# Reading a Nanobody Interface on a DUF4248 Domain Protein

## The target

The target is a DUF4248 domain-containing protein from Bacteroidaceae; the sequence may be one domain of it.

Target sequence: MKTEKEEAEEEPFVIRPYLKSELAHKYNPHLPLIYAMQKLRGWIRNNKELYDAMYSGGEGKNDHAYSSRQVRLIVKFLDEP

The site is mostly helical. It combines greasy and aromatic residues (Y27, W43, L50, A53, L73, F77, L78) with charged ones (K48, E49, D52, K76). Loop residues N47, S56, D79, E80 and P81 complete it.

## The template

The binder is a nanobody, numbered sequentially along the chain.

Starting binder sequence: QVQLQESGGGLVQAGSSLRLACAATGSSISNIHMGWYRQAPGKQRGMVAIILSDGDTYYADSVKGRFTISRDNAKNTVYLQMNSLKPEDTATYYCHANDVSGGPRGGYFSEYWGQGTQVTVSS

Folding the sequences together gives this model.
Amino acid sequence: MKTEKEEAEEEPFVIRPYLKSELAHKYNPHLPLIYAMQKLRGWIRNNKELYDAMYSGGEGKNDHAYSSRQVRLIVKFLDEP
Amino acid sequence: QVQLQESGGGLVQAGSSLRLACAATGSSISNIHMGWYRQAPGKQRGMVAIILSDGDTYYADSVKGRFTISRDNAKNTVYLQMNSLKPEDTATYYCHANDVSGGPRGGYFSEYWGQGTQVTVSS
Repeated sequence: MKTEKEEAEEEPFVIRPYLKSELAHKYNPHLPLIYAMQKLRGWIRNNKELYDAMYSGGEGKNDHAYSSRQVRLIVKFLDEP
Repeated sequence: QVQLQESGGGLVQAGSSLRLACAATGSSISNIHMGWYRQAPGKQRGMVAIILSDGDTYYADSVKGRFTISRDNAKNTVYLQMNSLKPEDTATYYCHANDVSGGPRGGYFSEYWGQGTQVTVSS
């Protein structure tokens, strides 16, 4: 079943916009969502250059989603989920 | 432990250029993300420019096209080239390093600040 496995491996993580909850779940899939979101926010805030770069481009802190630009930054600092 | 020392500040006229340098000692900066921040009297310290260990750069909107951040890992130094300076660029400029040796996901990390260098731009 190389084809199904190849498609699963080809999809593991894609740089695109994500809801903040969606990305938090990907980083911590075994945590309740509230704790997963707190953990991802904490990782971001503990990395000053990540946090500042994420909000240097006009994205709002109260947005419900991270933009593709922000997700690319997160992955550079935190690796793929 | 990383220690950061800024230099290159001064008093200049609007339209002039300055180049700030942030020399690091104690550890190599080659795997460290670094940034320049500034603080004017009565304001909070704000982001100016960031350079990642891979060389990617990010800028505050107020300095895009005028300022360029760069790194020279062989000299263990980060630079800020400031062109077309304006009076509103007047501030103390600080270098910052964020050491994430505790891991990418919430391990130990340390942040280091330089003492700052004053840039004053007269009209």

In the starting model, binder D54 and D56 (CDR2) form salt bridges with target K76. Binder I50 and Y58 (CDR2) cover A53, with I50 also against E49 and D52, and Y58 against L73. In CDR3, binder R105 lies on Y27 and W43 and hydrogen-bonds to the backbone of L78 and E80. Binder H33 (CDR1) meets E49 and F77.

All structures and effects described here are calculated from modelled interfaces, not measured in experiments. Each variant is compared with the current template, which changes only when a variant beats it.

## Variants

### G35→H + Y58→W + R105→L + G106→Y

How does the template respond to bulk at G35 (CDR1) and G106 (CDR3), a larger aromatic at Y58 (CDR2), and leucine for R105 (CDR3)?

Prediction: The modelled interface deteriorates greatly, and the template stays. R105 starts on target Y27 and W43, with hydrogen bonds to the backbone of L78 and E80; Y58 covers A53 and L73. The variant yields no reliable arrangement, so its new contacts cannot be read. Leucine's lack of charge and hydrogen-bonding groups may contribute, but four substitutions share the result.

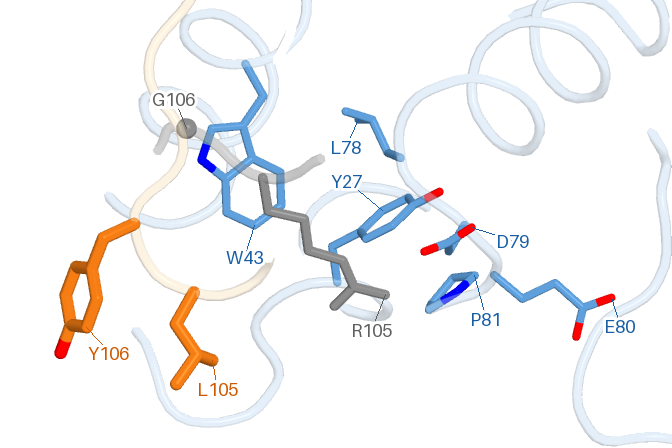
R105→L and G106→Y near target Y27, W43, L78 and E80, with old side chains gray, new ones orange and target residues blue. Dashes in these pictures mark polar contacts in a single prediction; the text goes by what most predictions agree on, which may be fewer bonds.

### H33→W + A97→S + G106→W + F109→I

What if H33 (CDR1) becomes tryptophan while three CDR3 residues change: A97 to serine, G106 to tryptophan and F109 to isoleucine?

Prediction: The modelled interaction gets stronger, and this variant becomes the template. H33 touches target E49 and F77; W33 keeps both and adds L50 and K76. I109 still rests on N46, while S97 and W106 make only marginal contacts. Elsewhere, L52 loses F77 and R105 loses its bond to the E80 backbone. Tryptophan's larger aromatic surface probably helps, though the gain belongs to the set.

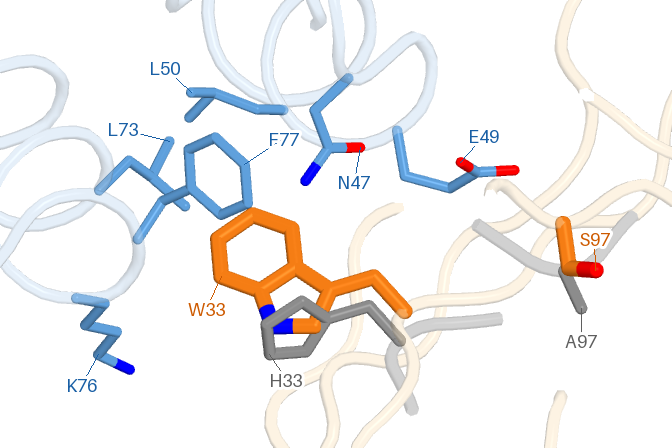
H33→W and A97→S near target E49, L50, K76 and F77.

### W33→N + D54→Y + Y58→F + E111→R

Can the template accept asparagine at W33 (CDR1), tyrosine at D54 and phenylalanine at Y58 (both CDR2), and arginine at E111 (CDR3)?

Prediction: Predicted affinity decreases sharply, so the substitutions are dropped. W33 spans target E49, L50, K76 and F77, D54 pairs with K76, and Y58 covers A53 and L73; E111 only grazes K48. No dependable complex emerges. Tyrosine cannot replace aspartate's negative charge opposite K76, one plausible factor among four.

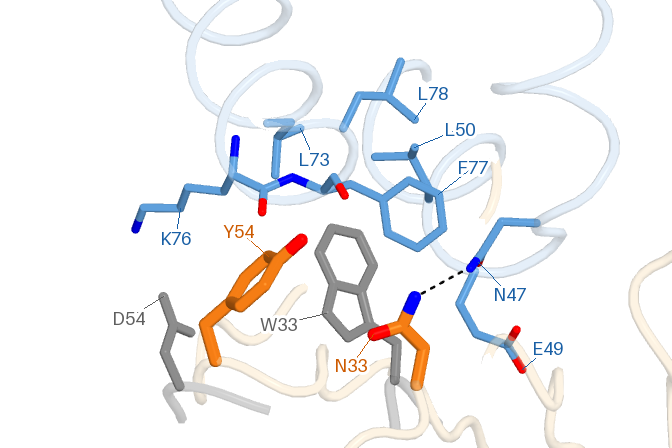
W33→N and D54→Y near target E49, L50, K76 and F77.

### M34→Y + I50→G + D56→E + G107→R

What follows when M34 (CDR1) becomes tyrosine, I50 and D56 (CDR2) become glycine and glutamate, and G107 (CDR3) becomes arginine?

Prediction: Predicted binding is far weaker, and the template holds. I50 sits against target E49, D52 and A53, and D56 bridges to K76; M34 and G107 have only slight contacts, with E49 and N46. The model finds no trustworthy placement for the variant. Glycine removes isoleucine's whole hydrophobic side chain, a likely cost, while glutamate at least keeps the acidic charge.

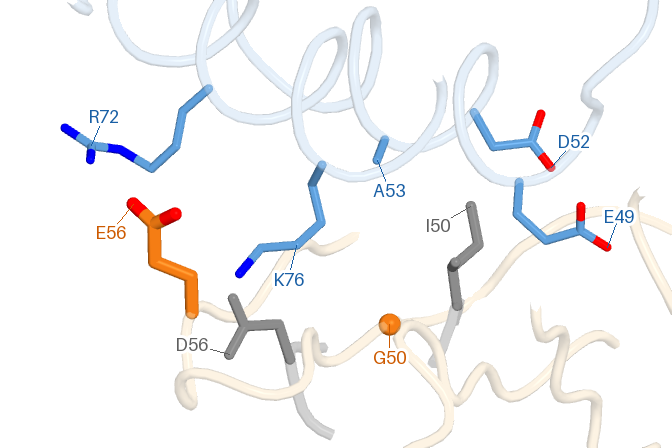
I50→G and D56→E near target E49, D52, A53 and K76.

### Y58→K + Y59→F

How do two neighboring CDR2 changes fare, lysine at Y58 and phenylalanine at Y59?

Prediction: The modelled interface deteriorates greatly; neither substitution is kept. Y58 lies over target A53 and L73, whereas Y59 only brushes S56. With the pair in place, the complex loses any well-defined pose. Lysine swaps an aromatic ring for a charged chain beside two nonpolar residues, which probably suits them poorly. The pair does not separate the two effects.

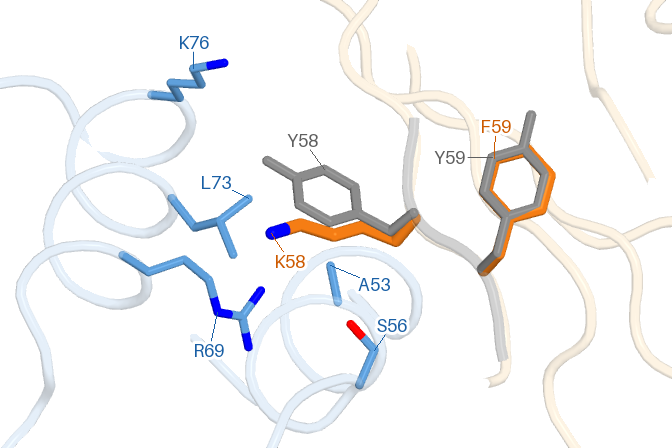
Y58→K and Y59→F near target A53, S56 and L73.

### G35→D + S97→Y

Is there room for aspartate at G35 (CDR1) and tyrosine at S97 (CDR3)?

Prediction: The modelled interaction gets much weaker, and the template is unchanged. The backbone of G35 hydrogen-bonds to target E49, and S97 lightly touches the same residue. Neither contact can be traced in the variant, whose pose is unreliable. Both substitutions add considerable bulk, so crowding is a reasonable inference.

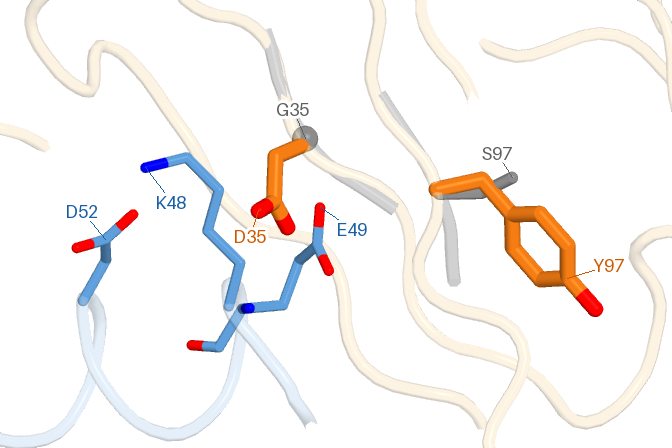
G35→D and S97→Y near target K48, E49 and D52.

### G35→V + I50→Y + L52→Y + R105→L

What happens with valine at G35 (CDR1), tyrosine at both I50 and L52 (CDR2), and leucine at R105 (CDR3)?

Prediction: Predicted affinity falls by a large margin, and nothing is carried forward. R105 covers target Y27 and W43, uses its backbone to bond W43, and reaches the L78 backbone with its side chain. I50 meets E49, D52 and A53; G35's backbone bonds E49; L52 makes minor contact with L73 and K76. The variant has no settled pose. Leucine cannot supply arginine's side-chain hydrogen bonds, though the other three changes may matter as much.

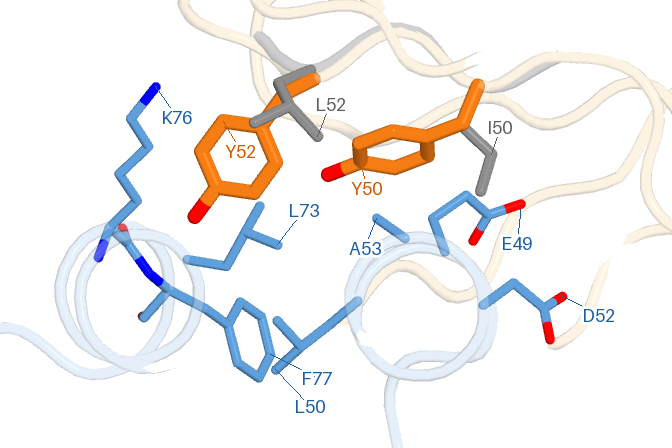
I50→Y and L52→Y near target E49, D52, A53, L73 and F77.

### I50→L + D56→A + Y59→R + R105→M

Do leucine at I50, alanine at D56 and arginine at Y59 (all CDR2) work alongside methionine at R105 (CDR3)?

Prediction: Predicted binding is much weaker, so the template remains. I50 contacts target E49, D52 and A53; D56 pairs with K76; Y59 skims S56; R105 holds Y27, W43 and the L78 backbone. None of this survives in a form the model supports. Alanine removes the charge that faces K76, a probable loss, but the blame cannot be divided.

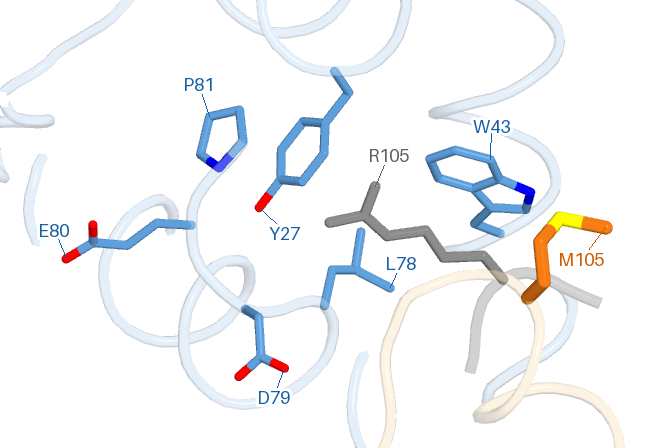
R105→M near target Y27, W43, L78 and E80.

### N98→R + G107→L

How does CDR3 take arginine at N98 and leucine at G107?

Prediction: The modelled interface deteriorates severely, and both substitutions are discarded. N98 lies against target N47, hydrogen-bonds to it, and also bonds the N46 backbone; G107 makes slight contact with N46. The new complex cannot be placed with confidence. Arginine is much larger than asparagine and charged, so it may not fit the same polar spot.

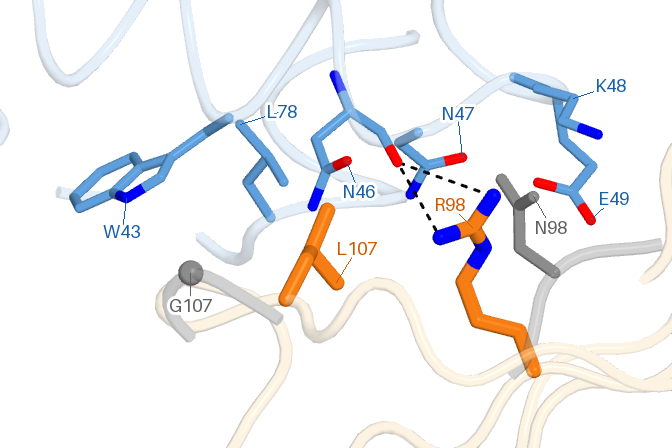
N98→R and G107→L near target W43, N46, N47 and E49.

### I32→L + W33→H + P104→R + I109→F

What if CDR1 takes leucine at I32 and histidine at W33, while CDR3 takes arginine at P104 and phenylalanine at I109?

Prediction: The modelled interaction weakens greatly, and the template stands. This time the contacts are readable. H33 keeps target E49 and F77 but gives up W33's contacts with L50 and K76. R104 has only glancing contact with F77, L78 and D79, where P104 sat firmly on F77 and L78. F109 leaves N46, and N98 loses its bonds to N47 and the N46 backbone. L52 regains F77. Histidine's smaller ring may explain part of the loss; I32 has no steady contact before or after.

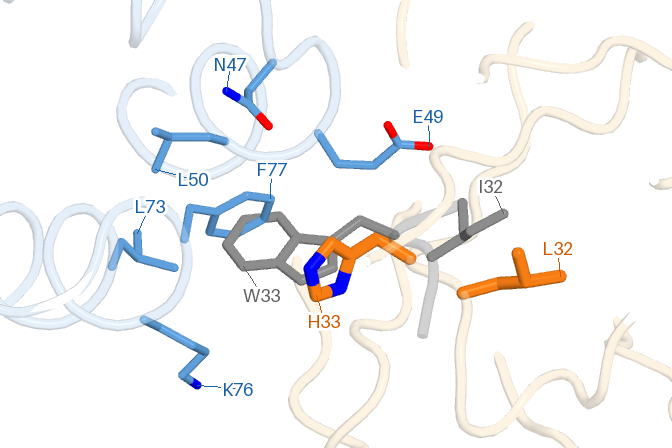
W33→H and I32→L near target E49, L50, K76 and F77.

### L52→I + Y58→R + R105→K + G107→L

Does the template tolerate isoleucine at L52 and arginine at Y58 (CDR2), with lysine at R105 and leucine at G107 (CDR3)?

Prediction: Predicted affinity drops steeply; the template is retained. Y58 covers target A53 and L73, and R105 engages Y27, W43 and the L78 backbone. L52 and G107 contribute only light touches, to L73 and K76 and to N46. The variant's pose is too uncertain to interpret. Lysine keeps the positive charge but has fewer hydrogen-bond donors than arginine, a possible reason within a mixed set.

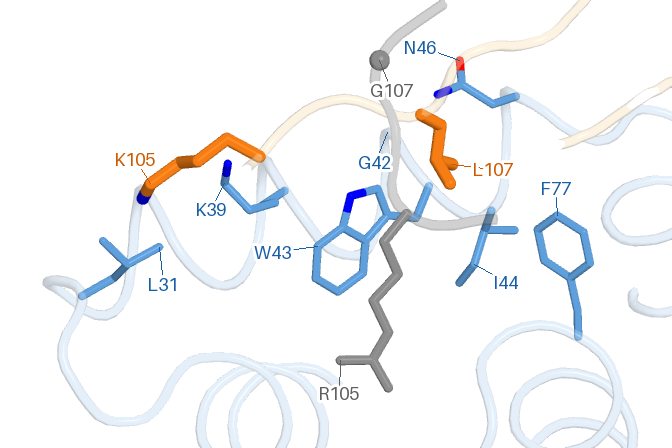
R105→K and G107→L near target W43, N46 and F77.

### H96→K + P104→L

What do lysine at H96 and leucine at P104, both in CDR3, do to the interface?

Prediction: Predicted binding is far weaker, and the template does not change. H96 rests on target K48 and hydrogen-bonds to E49, while P104 sits on F77 and L78. No credible arrangement replaces these contacts. Lysine brings a positive charge close to K48, so repulsion may contribute; leucine's share is unknown.

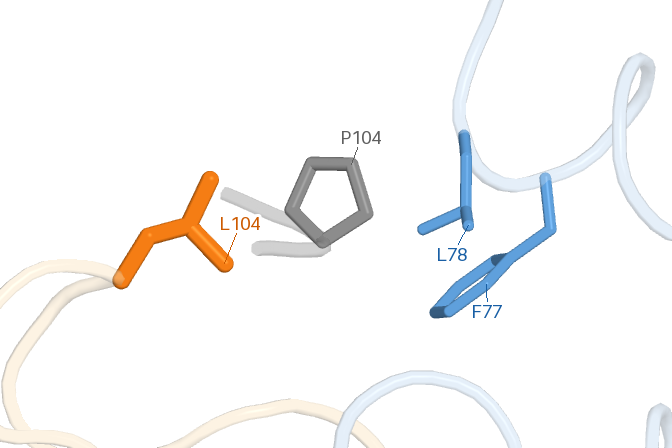
P104→L near target F77 and L78.

### Y59→R + S97→G + R105→S + E111→G

How much depends on Y59 (CDR2) and on S97, R105 and E111 (CDR3) when they become arginine, glycine, serine and glycine?

Prediction: The modelled interface deteriorates plainly, and the template survives. S105 loses every steady contact that R105 makes with target Y27, W43 and L78. R59 and G111 also lose the faint contacts of their predecessors, and G97 still just grazes E49. N98 drops its N46 backbone bond, while Y37 gains a hydrogen bond to E49 and H96 presses on E49. Serine is probably too short to replace arginine, and the gains do not compensate.

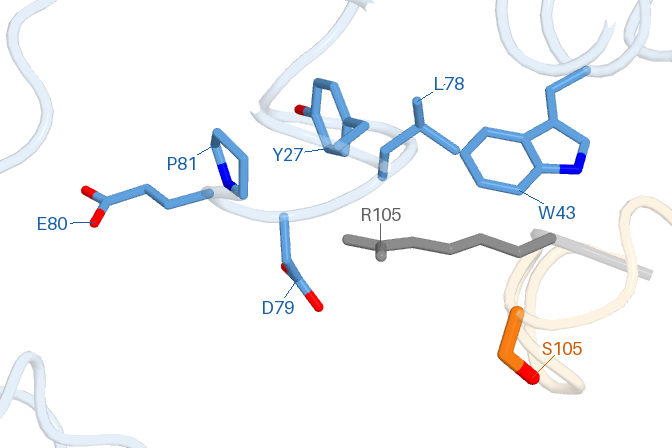
R105→S near target Y27, W43, L78 and E80.

### G35→R + Y58→W

Can arginine at G35 (CDR1) and tryptophan at Y58 (CDR2) be accommodated together?

Prediction: The modelled interaction becomes much weaker, and the template is kept. G35 bonds target E49 through its backbone, and Y58 covers A53 and L73. The variant gives no firm pose to compare. Both new side chains are larger, so lack of space is a plausible explanation, although it cannot be assigned to one position.

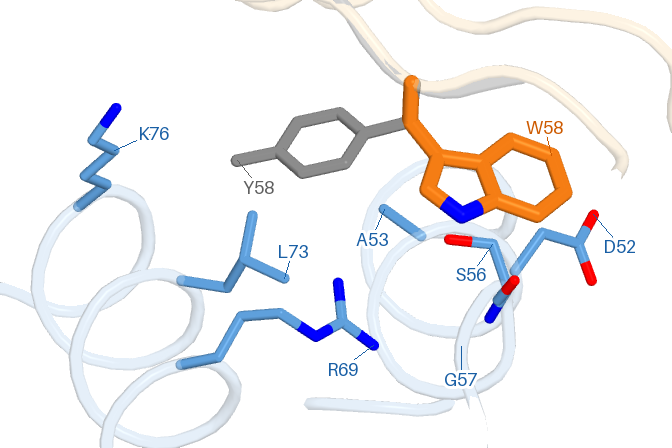
Y58→W near target D52, A53, S56 and L73.

### P104→R + W106→G

What changes when CDR3 receives arginine at P104 and glycine, the starting residue, at W106?

Prediction: The modelled interface improves, and this variant becomes the new template. R104 stays on target F77 and hydrogen-bonds to its backbone, though P104's contact with L78 goes. G106 makes slight contact with W43, where W106 slightly touched N46. R105 regains its bond to the E80 backbone, while N98 loses its bond to the N46 backbone. Arginine can add hydrogen bonding that proline's side chain cannot, a likely benefit, but the two substitutions are not separated.

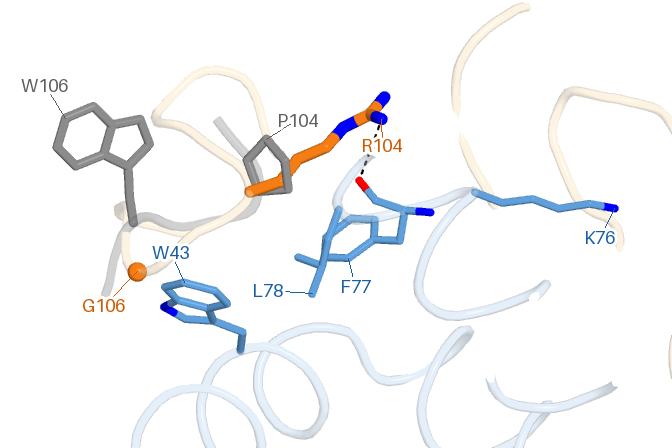
P104→R and W106→G near target W43, K76, F77 and L78.

### Y58→M + V100→G

What is the effect of methionine at Y58 (CDR2) with glycine at V100 (CDR3)?

Prediction: Predicted affinity decreases by a wide margin, and the template stays in place. Y58 covers target A53 and L73, and V100 rests on F77. The altered complex has no reliable pose. Glycine strips away valine's hydrophobic side chain beside F77, and methionine lacks an aromatic ring; either could plausibly hurt.

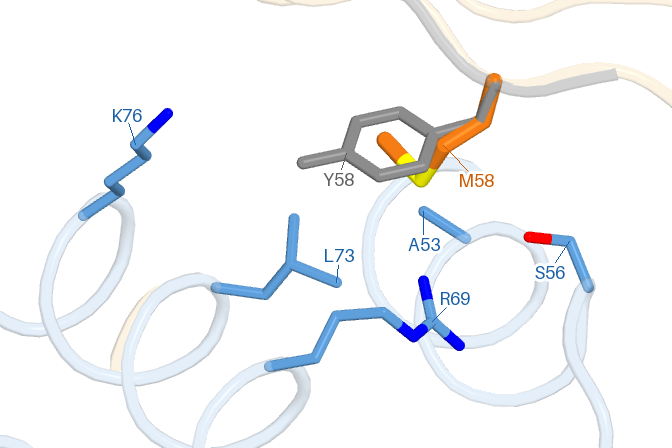
Y58→M near target A53, S56 and L73.

### G35→N + H96→E + R105→M + I109→N

How does the template handle asparagine at G35 (CDR1), with glutamate at H96, methionine at R105 and asparagine at I109 (CDR3)?

Prediction: Predicted binding is much weaker, so all four substitutions are rejected. H96 lies on target K48 and bonds E49; R105 holds Y27, W43 and the backbone of L78 and E80; I109 sits on N46; G35 scarcely contacts E49. The variant offers no interpretable replacement. Glutamate places a negative charge near E49, where repulsion is likely, but this is one change among four.

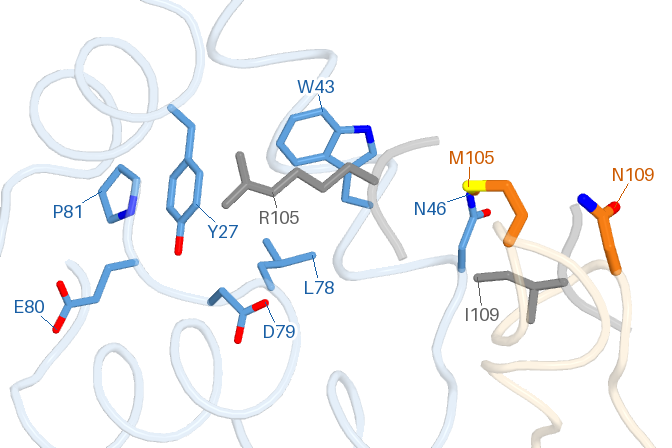
R105→M and I109→N near target Y27, W43, N46 and L78.

### Y58→F + G106→Y

What if Y58 (CDR2) loses only its hydroxyl, as phenylalanine, while G106 (CDR3) becomes tyrosine?

Prediction: The modelled interaction gets plainly weaker, and the template remains. F58 still covers target A53 and L73, just as Y58 does. Y106 even gains a hydrogen bond from its backbone to N46, where G106 only skims W43. The listed contacts therefore do not explain the decline.

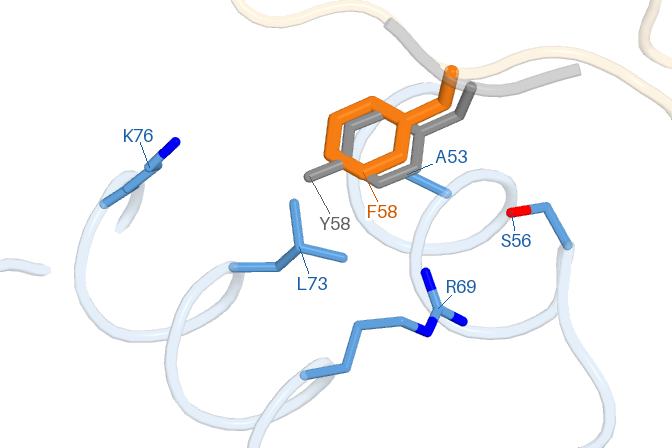
Y58→F near target A53, S56, R69 and L73.

### I50→Y + N98→L + R104→D + R105→L

Can tyrosine at I50 (CDR2) join leucine at N98, aspartate at R104 and leucine at R105 (CDR3)?

Prediction: The modelled interface deteriorates drastically, and the template is unchanged. I50 meets target E49, D52 and A53. R104 contacts F77 and bonds its backbone, while R105 holds Y27, W43 and the backbone of L78 and E80. N98 touches N46 through E49 only lightly. No convincing pose remains. Losing two arginines removes much hydrogen-bonding capacity, a probable contributor.

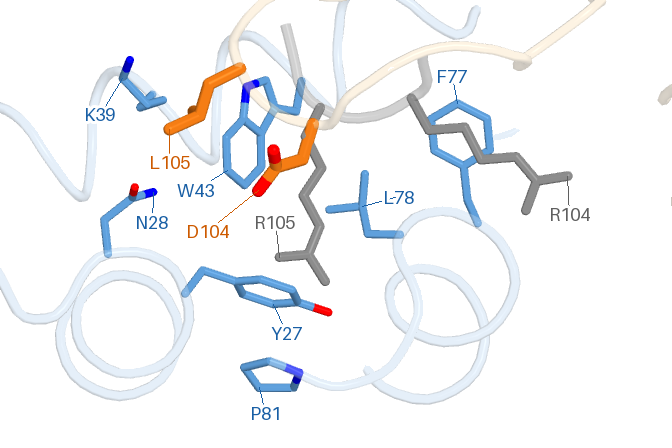
R105→L and R104→D near target Y27, W43, F77 and L78.

## The best design

The overall best is the template carrying H33→W, A97→S, P104→R and F109→I relative to the start. Its predicted binding is far stronger than the starting design's, and its modelled interface carries moderate confidence.

Final binder sequence: QVQLQESGGGLVQAGSSLRLACAATGSSISNIWMGWYRQAPGKQRGMVAIILSDGDTYYADSVKGRFTISRDNAKNTVYLQMNSLKPEDTATYYCHSNDVSGGRRGGYISEYWGQGTQVTVSS

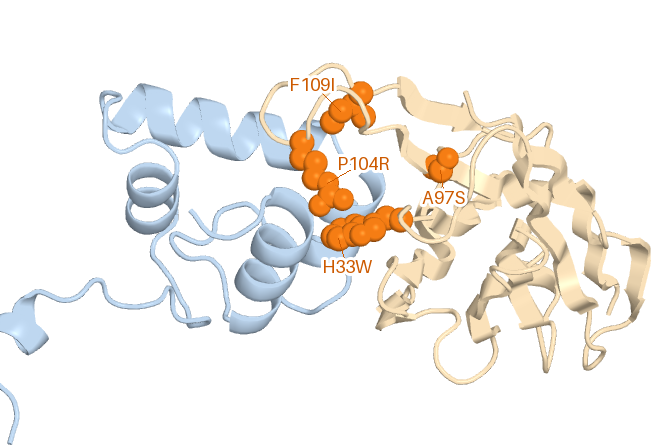
The whole final complex, with the target pale blue, the binder pale orange and the side chains that differ from the start shown as orange spheres.

## What this target wants from a binder

The predictions favor a broad aromatic at binder position 33, where tryptophan spans target E49, L50, K76 and F77. Asparagine and histidine there both appear in weaker variants. Tyrosine is favored at 58, over A53 and L73: every replacement tried accompanies a loss, even phenylalanine, which keeps the contacts. Isoleucine is favored at 50.

Acidic side chains at 54 and 56 suit K76. Even glutamate at 56 sits in a failed set, but I50→G accompanies it, so its own effect is unknown.

In CDR3, arginine at 105 looks central, joining Y27 and W43 to the backbone of L78 and E80. Leucine, methionine, lysine and serine all coincide with weaker predictions. Arginine at 104 is favored in the final setting, yet it also appears in a losing set with H33 and F109, so its value may depend on its neighbors. Histidine at 96 suits K48 and E49 better than the lysine or glutamate sets do. Small hydrophobic side chains serve at 100, against F77, and at 109, against N46.

The predictions advise against adding a side chain at G35, since all five replacements fall in much weaker variants. Position 106 is less clear: tryptophan and the return to glycine each belong to an improving set, while tyrosine belongs to two losing ones. Because every variant combines substitutions, these lessons describe patterns, not isolated effects.